Mutating a minibinder against a polyamine aminopropyltransferase

The target is a polyamine aminopropyltransferase from Bacillales.

Target sequence: MQNKTMTQGKAKKPIRKKPNSIQTRGDIWDIPTLRHLLQRKPKIIFKGKSRFQNIVLVEAKDVRMYLDKQLQFSSLDERFYHEALVHPAMTMSPSRRHVLILGGGDGFAVREVLKYKDVKKVDLVELDPKIIKLAKSKPLSTLNHRSLFNKRVKVHQKDARLFFPTSKTYNVIIVDFPDPSDKVISKLYTKEFFQRIVKSLAPGGMIVIQSNSTEDMPRVYWSIHHTLKSVGLNTKSYYVYVPSFGDWGFQIASFKNFIPGRKKVSVPNQTLPKNLSTLFKLPKEVLEEKKYALQNSLKNLRLFKYYHSDQRNAVMG

Starting binder sequence: MLSRREKRARKLLRRIIRGAEILKDYFQVPSEEELEEIFKELAEFFGVDYSKLEDLIDEFMRVVFG

Structure prediction before any mutation:
Amino acid sequence: MQNKTMTQGKAKKPIRKKPNSIQTRGDIWDIPTLRHLLQRKPKIIFKGKSRFQNIVLVEAKDVRMYLDKQLQFSSLDERFYHEALVHPAMTMSPSRRHVLILGGGDGFAVREVLKYKDVKKVDLVELDPKIIKLAKSKPLSTLNHRSLFNKRVKVHQKDARLFFPTSKTYNVIIVDFPDPSDKVISKLYTKEFFQRIVKSLAPGGMIVIQSNSTEDMPRVYWSIHHTLKSVGLNTKSYYVYVPSFGDWGFQIASFKNFIPGRKKVSVPNQTLPKNLSTLFKLPKEVLEEKKYALQNSLKNLRLFKYYHSDQRNAVMG
Amino acid sequence: MLSRREKRARKLLRRIIRGAEILKDYFQVPSEEELEEIFKELAEFFGVDYSKLEDLIDEFMRVVFG
């Protein structure tokens, strides 16, 4: 490994006075805290580069993963995120037989899906094979309850854009992509891509999308909402508190109308309220931002622009 | 009245404090010296004087170490 084979074929990074292309609240906290953690020589489970990203998986008192220096999870509180991502959609869908997970290669969303005995098959589509390998190895395999080894789970090492069209139809589609901090990821949240996804959504099926911080990234949050509505879905918005990340938002949608809180989560969980409708009561400040966001498309890439604009507003005042 | 940059820096600090109140006993926390460096970088990032954030930084230190 020498000095120059690293021309990655190219999510190129222009030399920039402004901070790196990843600019979230977590980034300004994550970058220096990761730097200082690594100086203490923690147990490094993996530190290196995949074809797609820099990966740091470390064990201190917790197990945590950073992708491109951005914290992805801590073993201490990942359940707050993953339970909120999975269980509302699984509860509200009239069937749970066939589940698609886009992203989520760490296996935590799969772990939550597998709690449902009536699930027949889970398709997991993860781009980065290194993430999948880490998820199949200790300590992640212990933490995700060996979810990627379950016979009902098929793991596809594939770009989600190339997974569609597919002949399969899904009762629940869980979209667990990274934050839309660059143009490549932003394209995964476009009207055009959602149009392809929903062709595989069963009648009455549910789709849920992780939708960023409601407090720090309200235009990203509402842009995803408007984009789901633009493809003909009845869309509702909810959030949860995740100690590592603050208030975190989700968009959930279906071709049919649905009522949050009509059914209770039927499987063990640690972090969700008994009445799911509680999650859908958004703060006034978050609701006020809805009118300032527009849908995201391949032509406009508004989500990428909102992501960096919201960061700039946090810095600029 | 606080500047907009100061308000945003303080908002982030309050969320960090809130998370630390829940997680502190389970995380390996940076040393006080490392945290001082981190908070100086945070102040610089937001373009605010470190002194404007000292009350919240002291609160974080009390939550984590006190």
């Amino acid at each position: 490994m020498q000095n120059k084979t690293m021309t990655q074929g190219k999510a190129k990074k222009p030399i920039r006075k402004k901070p790196n292309s990843i600019q979230t609240r977590g980034d300004i906290w994550d970058i220096p805290t990761l730097r200082h953690l690594l100086q203490r020589k923690p147990k490094i489970i993996f530190k290196g580069k995949s074809r797609f990203q820099n990966i740091v998986l470390v064990e201190a008192k917790d197990v945590r993963m950073y992708l491109d220096k951005q914290l992805q999870f801590s073993s201490l509180d990942e359940r707050f995120y993953h339970e909120a991502l999975v269980h509302p959609a699984m509860t509200m869908s009239p069937s749970r037989r066939h589940v698609l997970i886009l992203g989520g290669g760490d296996g935590f969303a799969v772990r939550e899906v597998l709690k449902y005995k009536d699930v027949k098959k889970v398709d997991l589509v993860e781009l980065d094979p290194k993430i999948i390998k880490l998820a199949k190895s200790k300590p992640l395999s212990t933490l995700n309850h060996r979810s990627l080894f379950n016979k009902r789970v098929k793991v596809h090492q594939k770009d989600a854009r190339l997974f569609f069209p597919t002949s399969k139809t899904y009762n629940v589609i869980i979209v667990d992509f990274p934050d839309p901090s660059d143009k490549v990821i932003s394209k995964l949240y476009t009207k055009e891509f959602f149009q392809r996804i929903v062709k595989s959504l069963a009648p009455g099926g549910m789709i849920v999308i992780q939708s960023n911080s409601t407090e720090d990234m309200p235009r990203v949050y509402w842009s995803i909402h408007h984009t789901l509505k633009s493809v003909g879905l009845n869309t509702k918005s909810y959030y949860v508190y995740v100690p590592s990340f603050g208030d975190w938002g989700f968009q959930i949608a279906s071709f049919k109308n649905f009522i949050p809180g009509r059914k209770k989560v039927s499987v063990p969980n640690q972090t969700l309220p008994k009445n799911l409708s509680t999650l859908f009561k958004l703060p006034k400040e978050v609701l006020e931002e809805k009118k300032y966001a527009l849908q995201n498309s391949l032509k406009n890439l508004r989500l990428f622009k909102y992501y960096h604009s919201d960061q700039r507003n946090a810095v600029m005042g | 009245m606080l500047s907009r940059r100061e308000k945003r820096a303080r908002k982030l600090l309050r969320r960090i404090i809130r998370g630390a109140e829940i997680l502190k006993d389970y995380f390996q926390v940076p040393s006080e010296e490392e945290l001082e460096e981190i908070f100086k970088e945070l102040a610089e990032f937001f373009g605010v004087d470190y002194s404007k954030l000292e009350d919240l930084i002291d609160e974080f230190m009390r939550v984590v170490f006190g």

All structures and effects on binding described here are computational predictions, untested by experiment.

What does F39L/L42R/F46Y do to the starting binder? These second-helix positions originally meet target Trp29, Ile28 (lightly) and Val315, respectively. The modelled interface deteriorates sharply, and no reliable pose emerges. Added charge and polarity may suit this nonpolar patch poorly. The starting sequence remains the template, which changes only when a design improves on it.

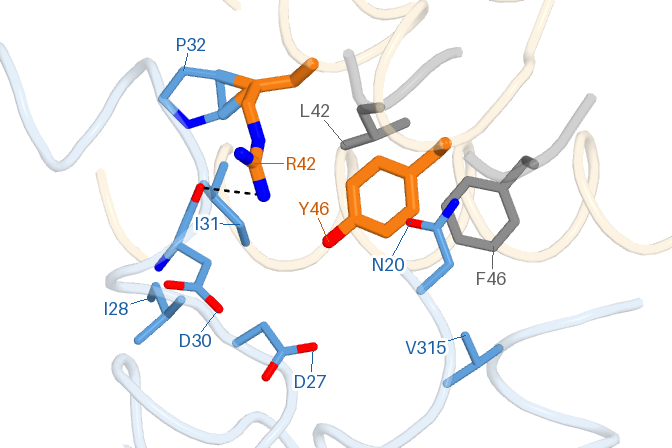
L42R and F46Y near target Ile28, Pro32 and Val315, with old side chains gray, new ones orange and target residues blue. These views use one predicted model apiece and draw its polar contacts as dashes; some don't hold up in repeat predictions, and the text doesn't count them.

How does R8W/E41I fare? Binder Arg8, in the first helix, hydrogen-bonds to the backbone of target Asn313, while binder Glu41 forms a salt bridge with target Arg35. The pair is predicted to weaken binding greatly. No dependable pose is found, perhaps because neither replacement can reproduce the original polar interaction.

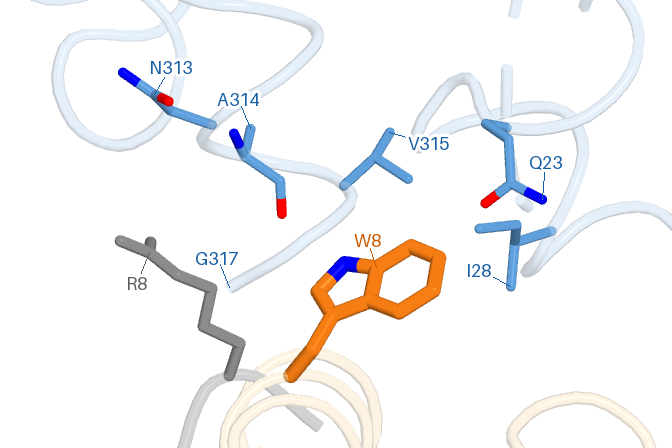
R8W near target Asn313, Ala314 and Val315.

What about R4F/L12F/E34M? Binder Arg4 touches target Gly317, Leu12 grazes target Ile28, and Glu34 pairs with target Arg40. The modelled interaction gets weaker. Phe4 makes only glancing contacts and Phe12 meets target Arg25 and Ile28, while Met34 keeps contact with target His36 but loses the salt bridge, a plausible cost.

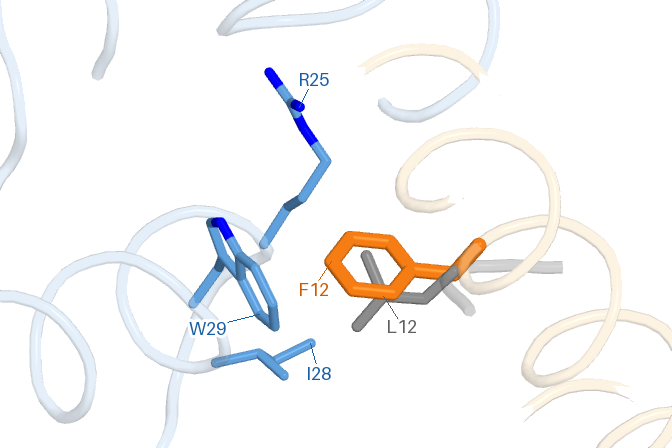
L12F beside target Arg25, Ile28 and Trp29.

What follows from R8K/R18L/F60M? Binder Arg8 bonds to target Asn313, Arg18 rests against target Tyr241, and third-helix Phe60 brushes target Trp29. This combination is expected to hurt badly. Without a trustworthy pose, contacts cannot show which mutation is responsible.

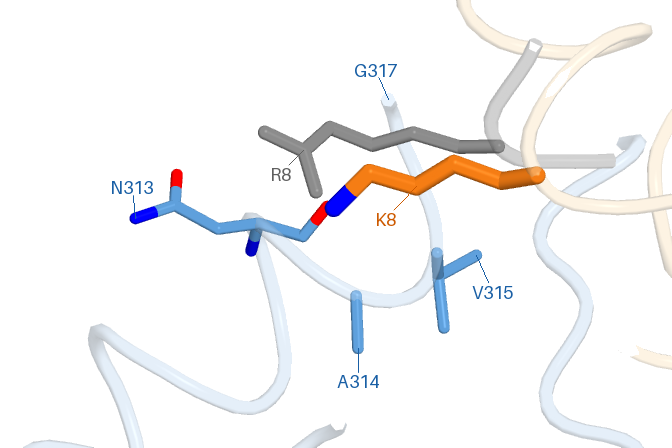
R8K near target Asn313, Val315 and Gly317.

How does I16F/F46R compare with the template? Binder Ile16 lies against target Trp29, and Phe46 against target Val315. Predicted binding weakens severely, and the binder's placement becomes uncertain. A charged arginine may be a poor neighbour for valine.

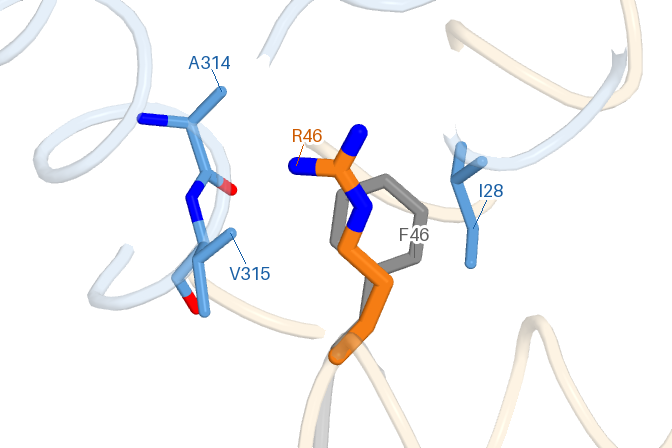
F46R, laid onto the earlier pose, near target Ile28, Ala314 and Val315.

What happens with I16F/P30F/F45L? Binder Ile16 contacts target Trp29, loop residue Pro30 skims target Arg40, and Phe45 meets target Ile28 and Val315. The modelled interface improves, and this design becomes the template. In a shifted pose, Phe16 stays on Trp29, Leu45 keeps Ile28, and Phe30 covers target Thr33, His36 and Leu37. That added coverage may help, though the three mutations share the credit. Since I16F is tolerated here, F46R looks the likelier cause of the previous loss.

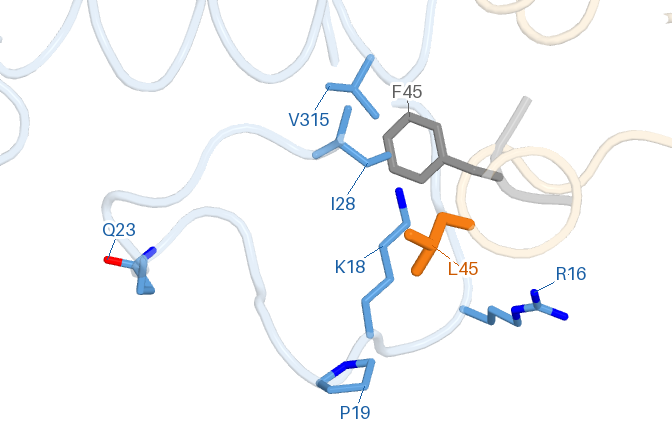
F45L near target Arg16, Pro19, Ile28 and Val315.

What is the effect of R15V/E41Y? Binder Arg15 forms a salt bridge with target Asp216 and touches Tyr241, while Glu41 bonds to target Arg35 and His36. The modelled interaction gets far weaker, with no credible pose. Removing two complementary charges is a likely explanation.

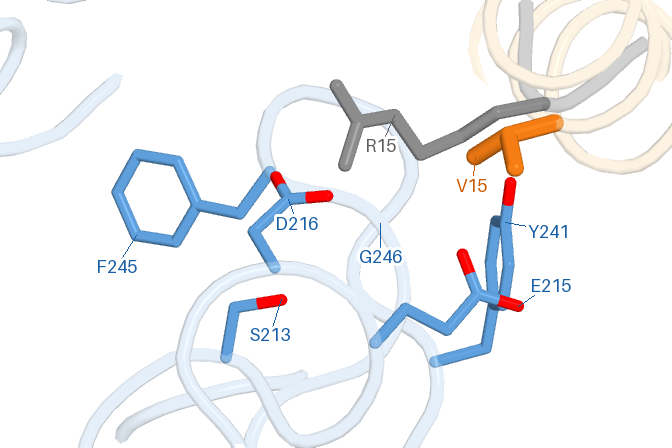
R15V, laid onto the earlier pose, near target Glu215, Asp216 and Tyr241.

Where does L12S/F27L lead? In the binder's first helix, Leu12 lightly contacts target Ile28 and Phe27 leans on target Trp29. The mutations are predicted to weaken binding. The pose shifts, Ser12 hydrogen-bonds to Trp29, and Leu27 has no lasting target contact. The new bond apparently cannot offset the lost nonpolar bulk.

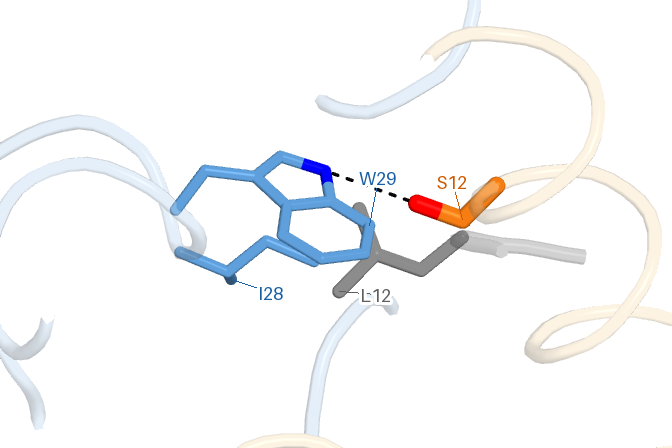
L12S beside target Ile28 and Trp29.

What comes of R8K/E34D? Binder Arg8 hydrogen-bonds to the backbone of target Asn313, and Glu34 pairs with target Arg40. The modelled interaction gets stronger, making this the new template. Both charges and both interactions survive, Lys8 adds contacts with target Val315, Met316 and Gly317, and binder Arg15 gains a salt bridge to target Glu215. The shorter side chains may fit better, though their contributions cannot be separated. The earlier loss involving R8K now points toward R18L or F60M.

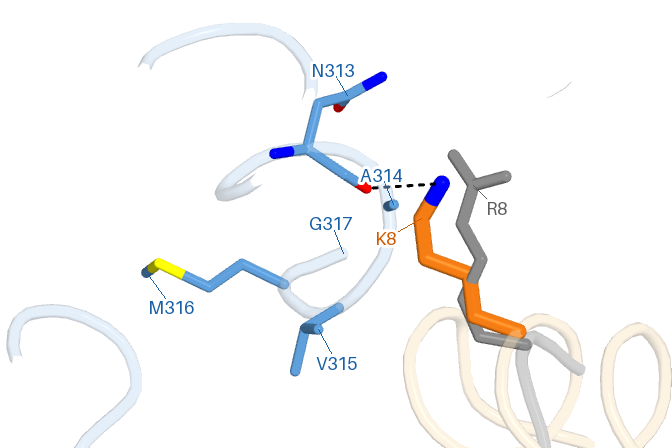
R8K beside target Asn313, Val315, Met316 and Gly317.

How does the binder respond to F30P/D49E? Both positions are in loops: Phe30 covers target Thr33, His36 and Leu37, whereas Asp49 has no persistent target contact. The modelled interface deteriorates drastically, leaving no reliable pose. Losing the aromatic ring seems more consequential than lengthening an acid with no partner on the target.

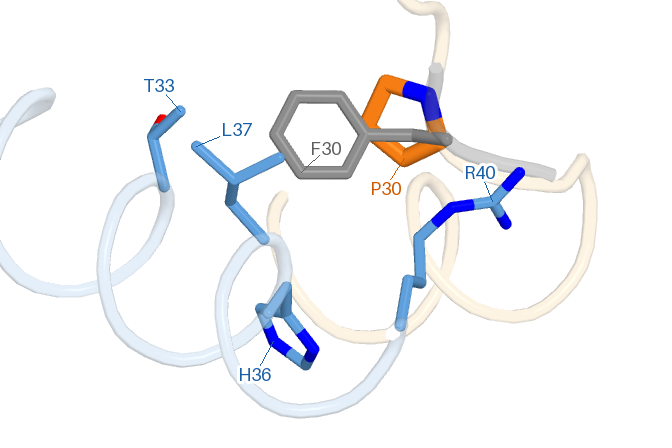
F30P near target Thr33, His36, Leu37 and Arg40.

What does F27L/F39L change? Both binder phenylalanines touch target Trp29. Predicted binding stays about the same, so the template is kept. Neither leucine holds a target contact, but binder Leu12 now reaches Trp29 and may compensate. This suggests that the companion mutations mattered more in the earlier designs containing F27L or F39L.

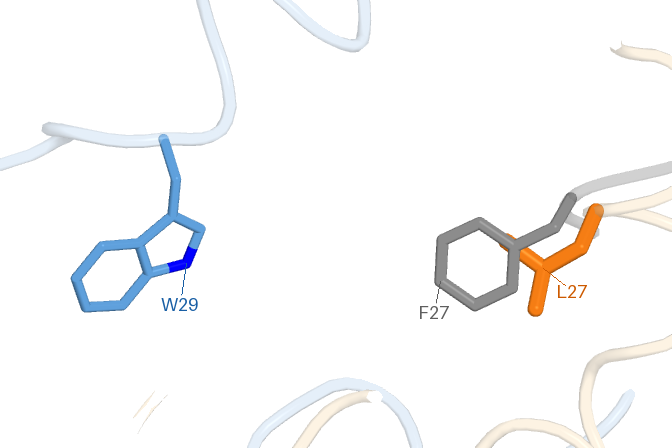
F27L near target Trp29.

What should we expect from R15E/F30H? Binder Arg15 pairs with target Glu215 and Asp216, and Phe30 lies across the target helix bearing His36. The changes are expected to hurt. In a shifted pose, Glu15 finds target Arg25 but sits near the like charges of Glu215 and Asp247, while His30 only grazes target Lys61. Repulsion and lost packing probably both contribute.

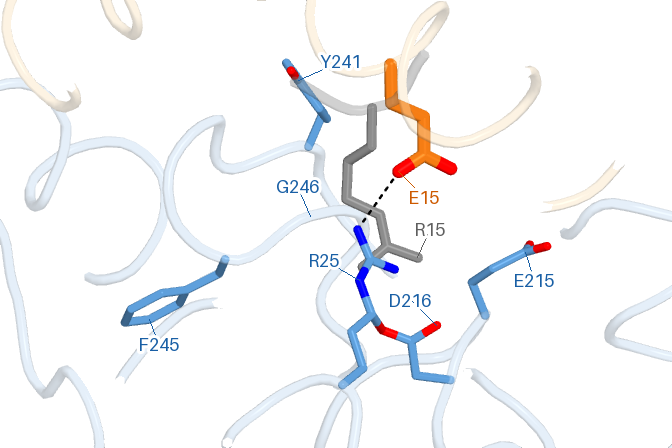
R15E among target Arg25, Glu215, Asp216 and Tyr241.

And R4K/L12F/G19A? Binder Arg4 has no stable contact in this template, Leu12 brushes target Ile28, and Gly19 makes a backbone hydrogen bond to target Tyr241. The modelled interaction is essentially unchanged, and the template stays. Lys4 remains free, Phe12 meets Ile28 more fully, and Ala19 keeps the bond while adding target Pro243. Contacts lost elsewhere, including binder Ile22 with target Phe80, may cancel these gains.

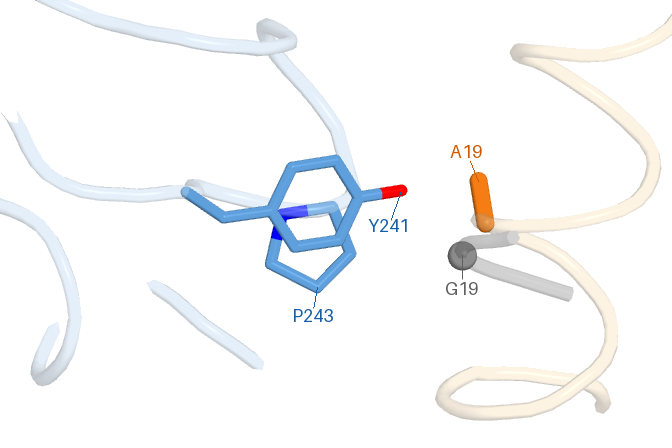
G19A beside target Tyr241 and Pro243.

How does S3N/F16M/D34G turn out? Binder Ser3 has no regular partner, Phe16 contacts target Trp29, and Asp34 pairs with target Arg40. The modelled interface deteriorates. Asn3 stays free and Met16 retains Trp29, but Gly34 merely skims target His36. As with E34M, the missing salt bridge is a likely cost, and glycine may also loosen the helix.

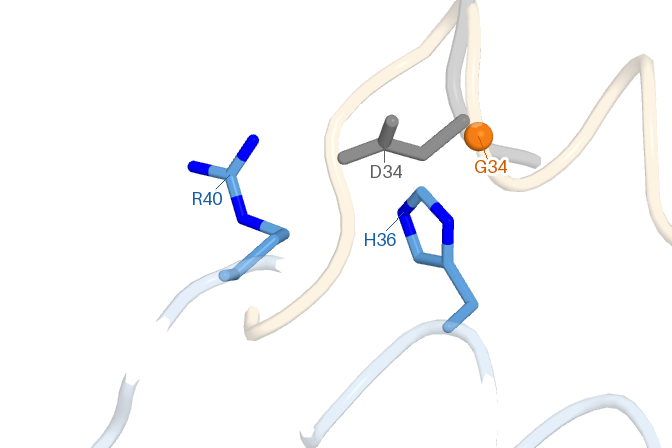
D34G near target His36 and Arg40.

What results from F30P/D34Q? Binder Phe30 sits against target Thr33, His36 and Leu37, close to Asp34's salt bridge with target Arg40. Binding is predicted to weaken dramatically, and no convincing pose remains. Both designs that restore Pro30 fare this way, suggesting that the template depends on Phe30; neutralizing position 34 may compound the loss.

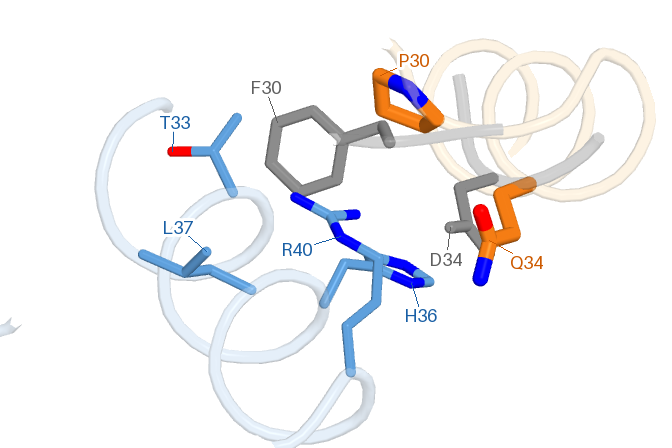
F30P and D34Q near target Thr33, His36, Leu37 and Arg40.

What does R4Q/I22L/F39I bring? Binder Arg4 lacks a steady partner, Ile22 contacts target Phe80 and Pro243, and Phe39 touches target Trp29. The modelled interaction gets weaker. Gln4 grazes target Gly317, Leu22 meets target Tyr241 instead of its former partners, and Ile39 loses Trp29. Because an earlier design tolerates losing that last contact, side-chain shape at position 22 may matter more.

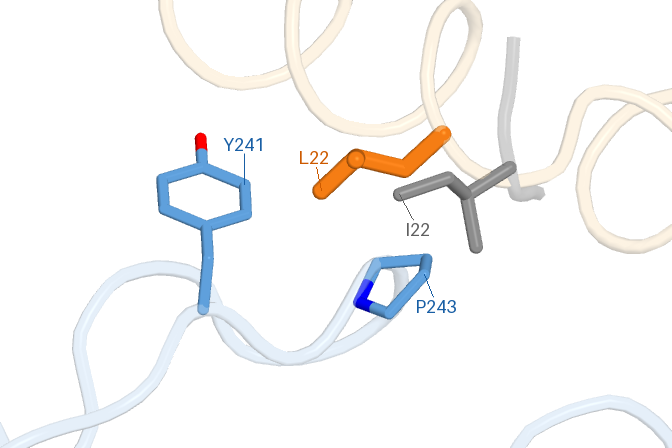
I22L near target Tyr241 and Pro243, with the old binder laid onto the new pose.

What happens under R18E/L23N? Binder Arg18 touches target Tyr241 and pairs with Asp247, while Leu23 nestles among target Leu76, Asp77, Pro243 and Ser244. This pair is expected to hurt. Glu18 keeps Tyr241 but loses the salt bridge, and Asn23 hydrogen-bonds to the Leu76 backbone while retaining close packing only with Pro243. The added bond seemingly cannot repay those losses.

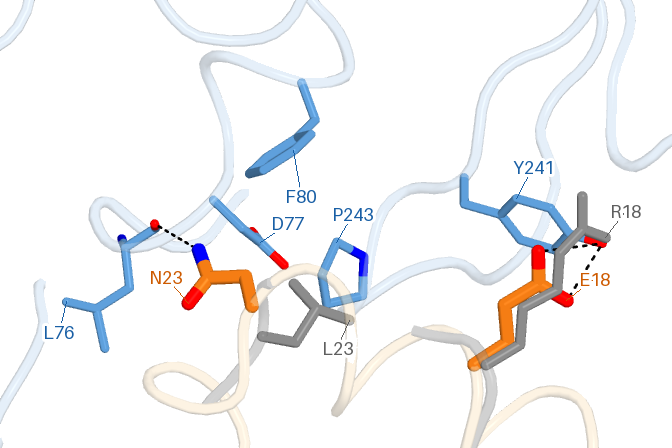
L23N and R18E near target Leu76, Asp77, Tyr241 and Pro243, with the old binder laid onto the new pose.

The best design overall carries R8K/I16F/P30F/E34D/F45L. Its interface is modelled with confidence, and it is predicted to bind far better than the starting binder.

Final binder sequence: MLSRREKKARKLLRRFIRGAEILKDYFQVFSEEDLEEIFKELAELFGVDYSKLEDLIDEFMRVVFG

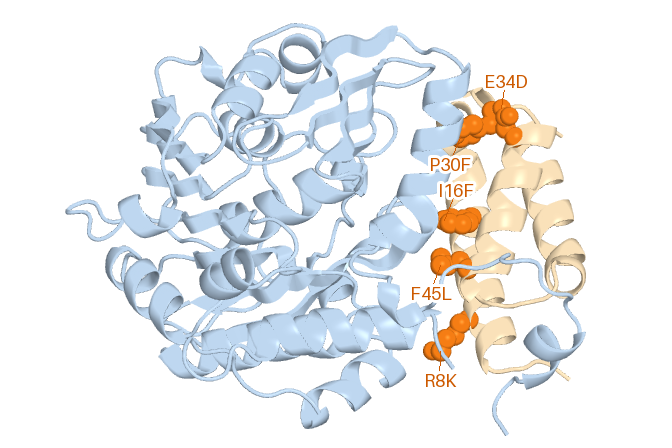
The final complex, with the target pale blue, the binder pale orange and side chains that differ from the start shown as orange spheres.

Although every design changes several positions at once, the predictions favor a consistent pattern of charges. Binder Arg15 and Arg18 complement target Glu215, Asp216 and Asp247, while acids at binder positions 34 and 41 meet target Arg40 and Arg35. Lysine suits binder position 8, beside the target's C-terminal residues.

They also favor nonpolar side chains on the binder: Phe30 across target Thr33, His36 and Leu37; Phe16 on target Trp29; Ile22 and Leu23 around target Pro243; and Leu45 and Phe46 against target Ile28. Binder positions 27 and 39 tolerate leucine. The changes to avoid, on these predictions, are removing or reversing the paired charges, restoring Pro30, and placing polar or charged side chains in the nonpolar patches, even when they offer a new hydrogen bond.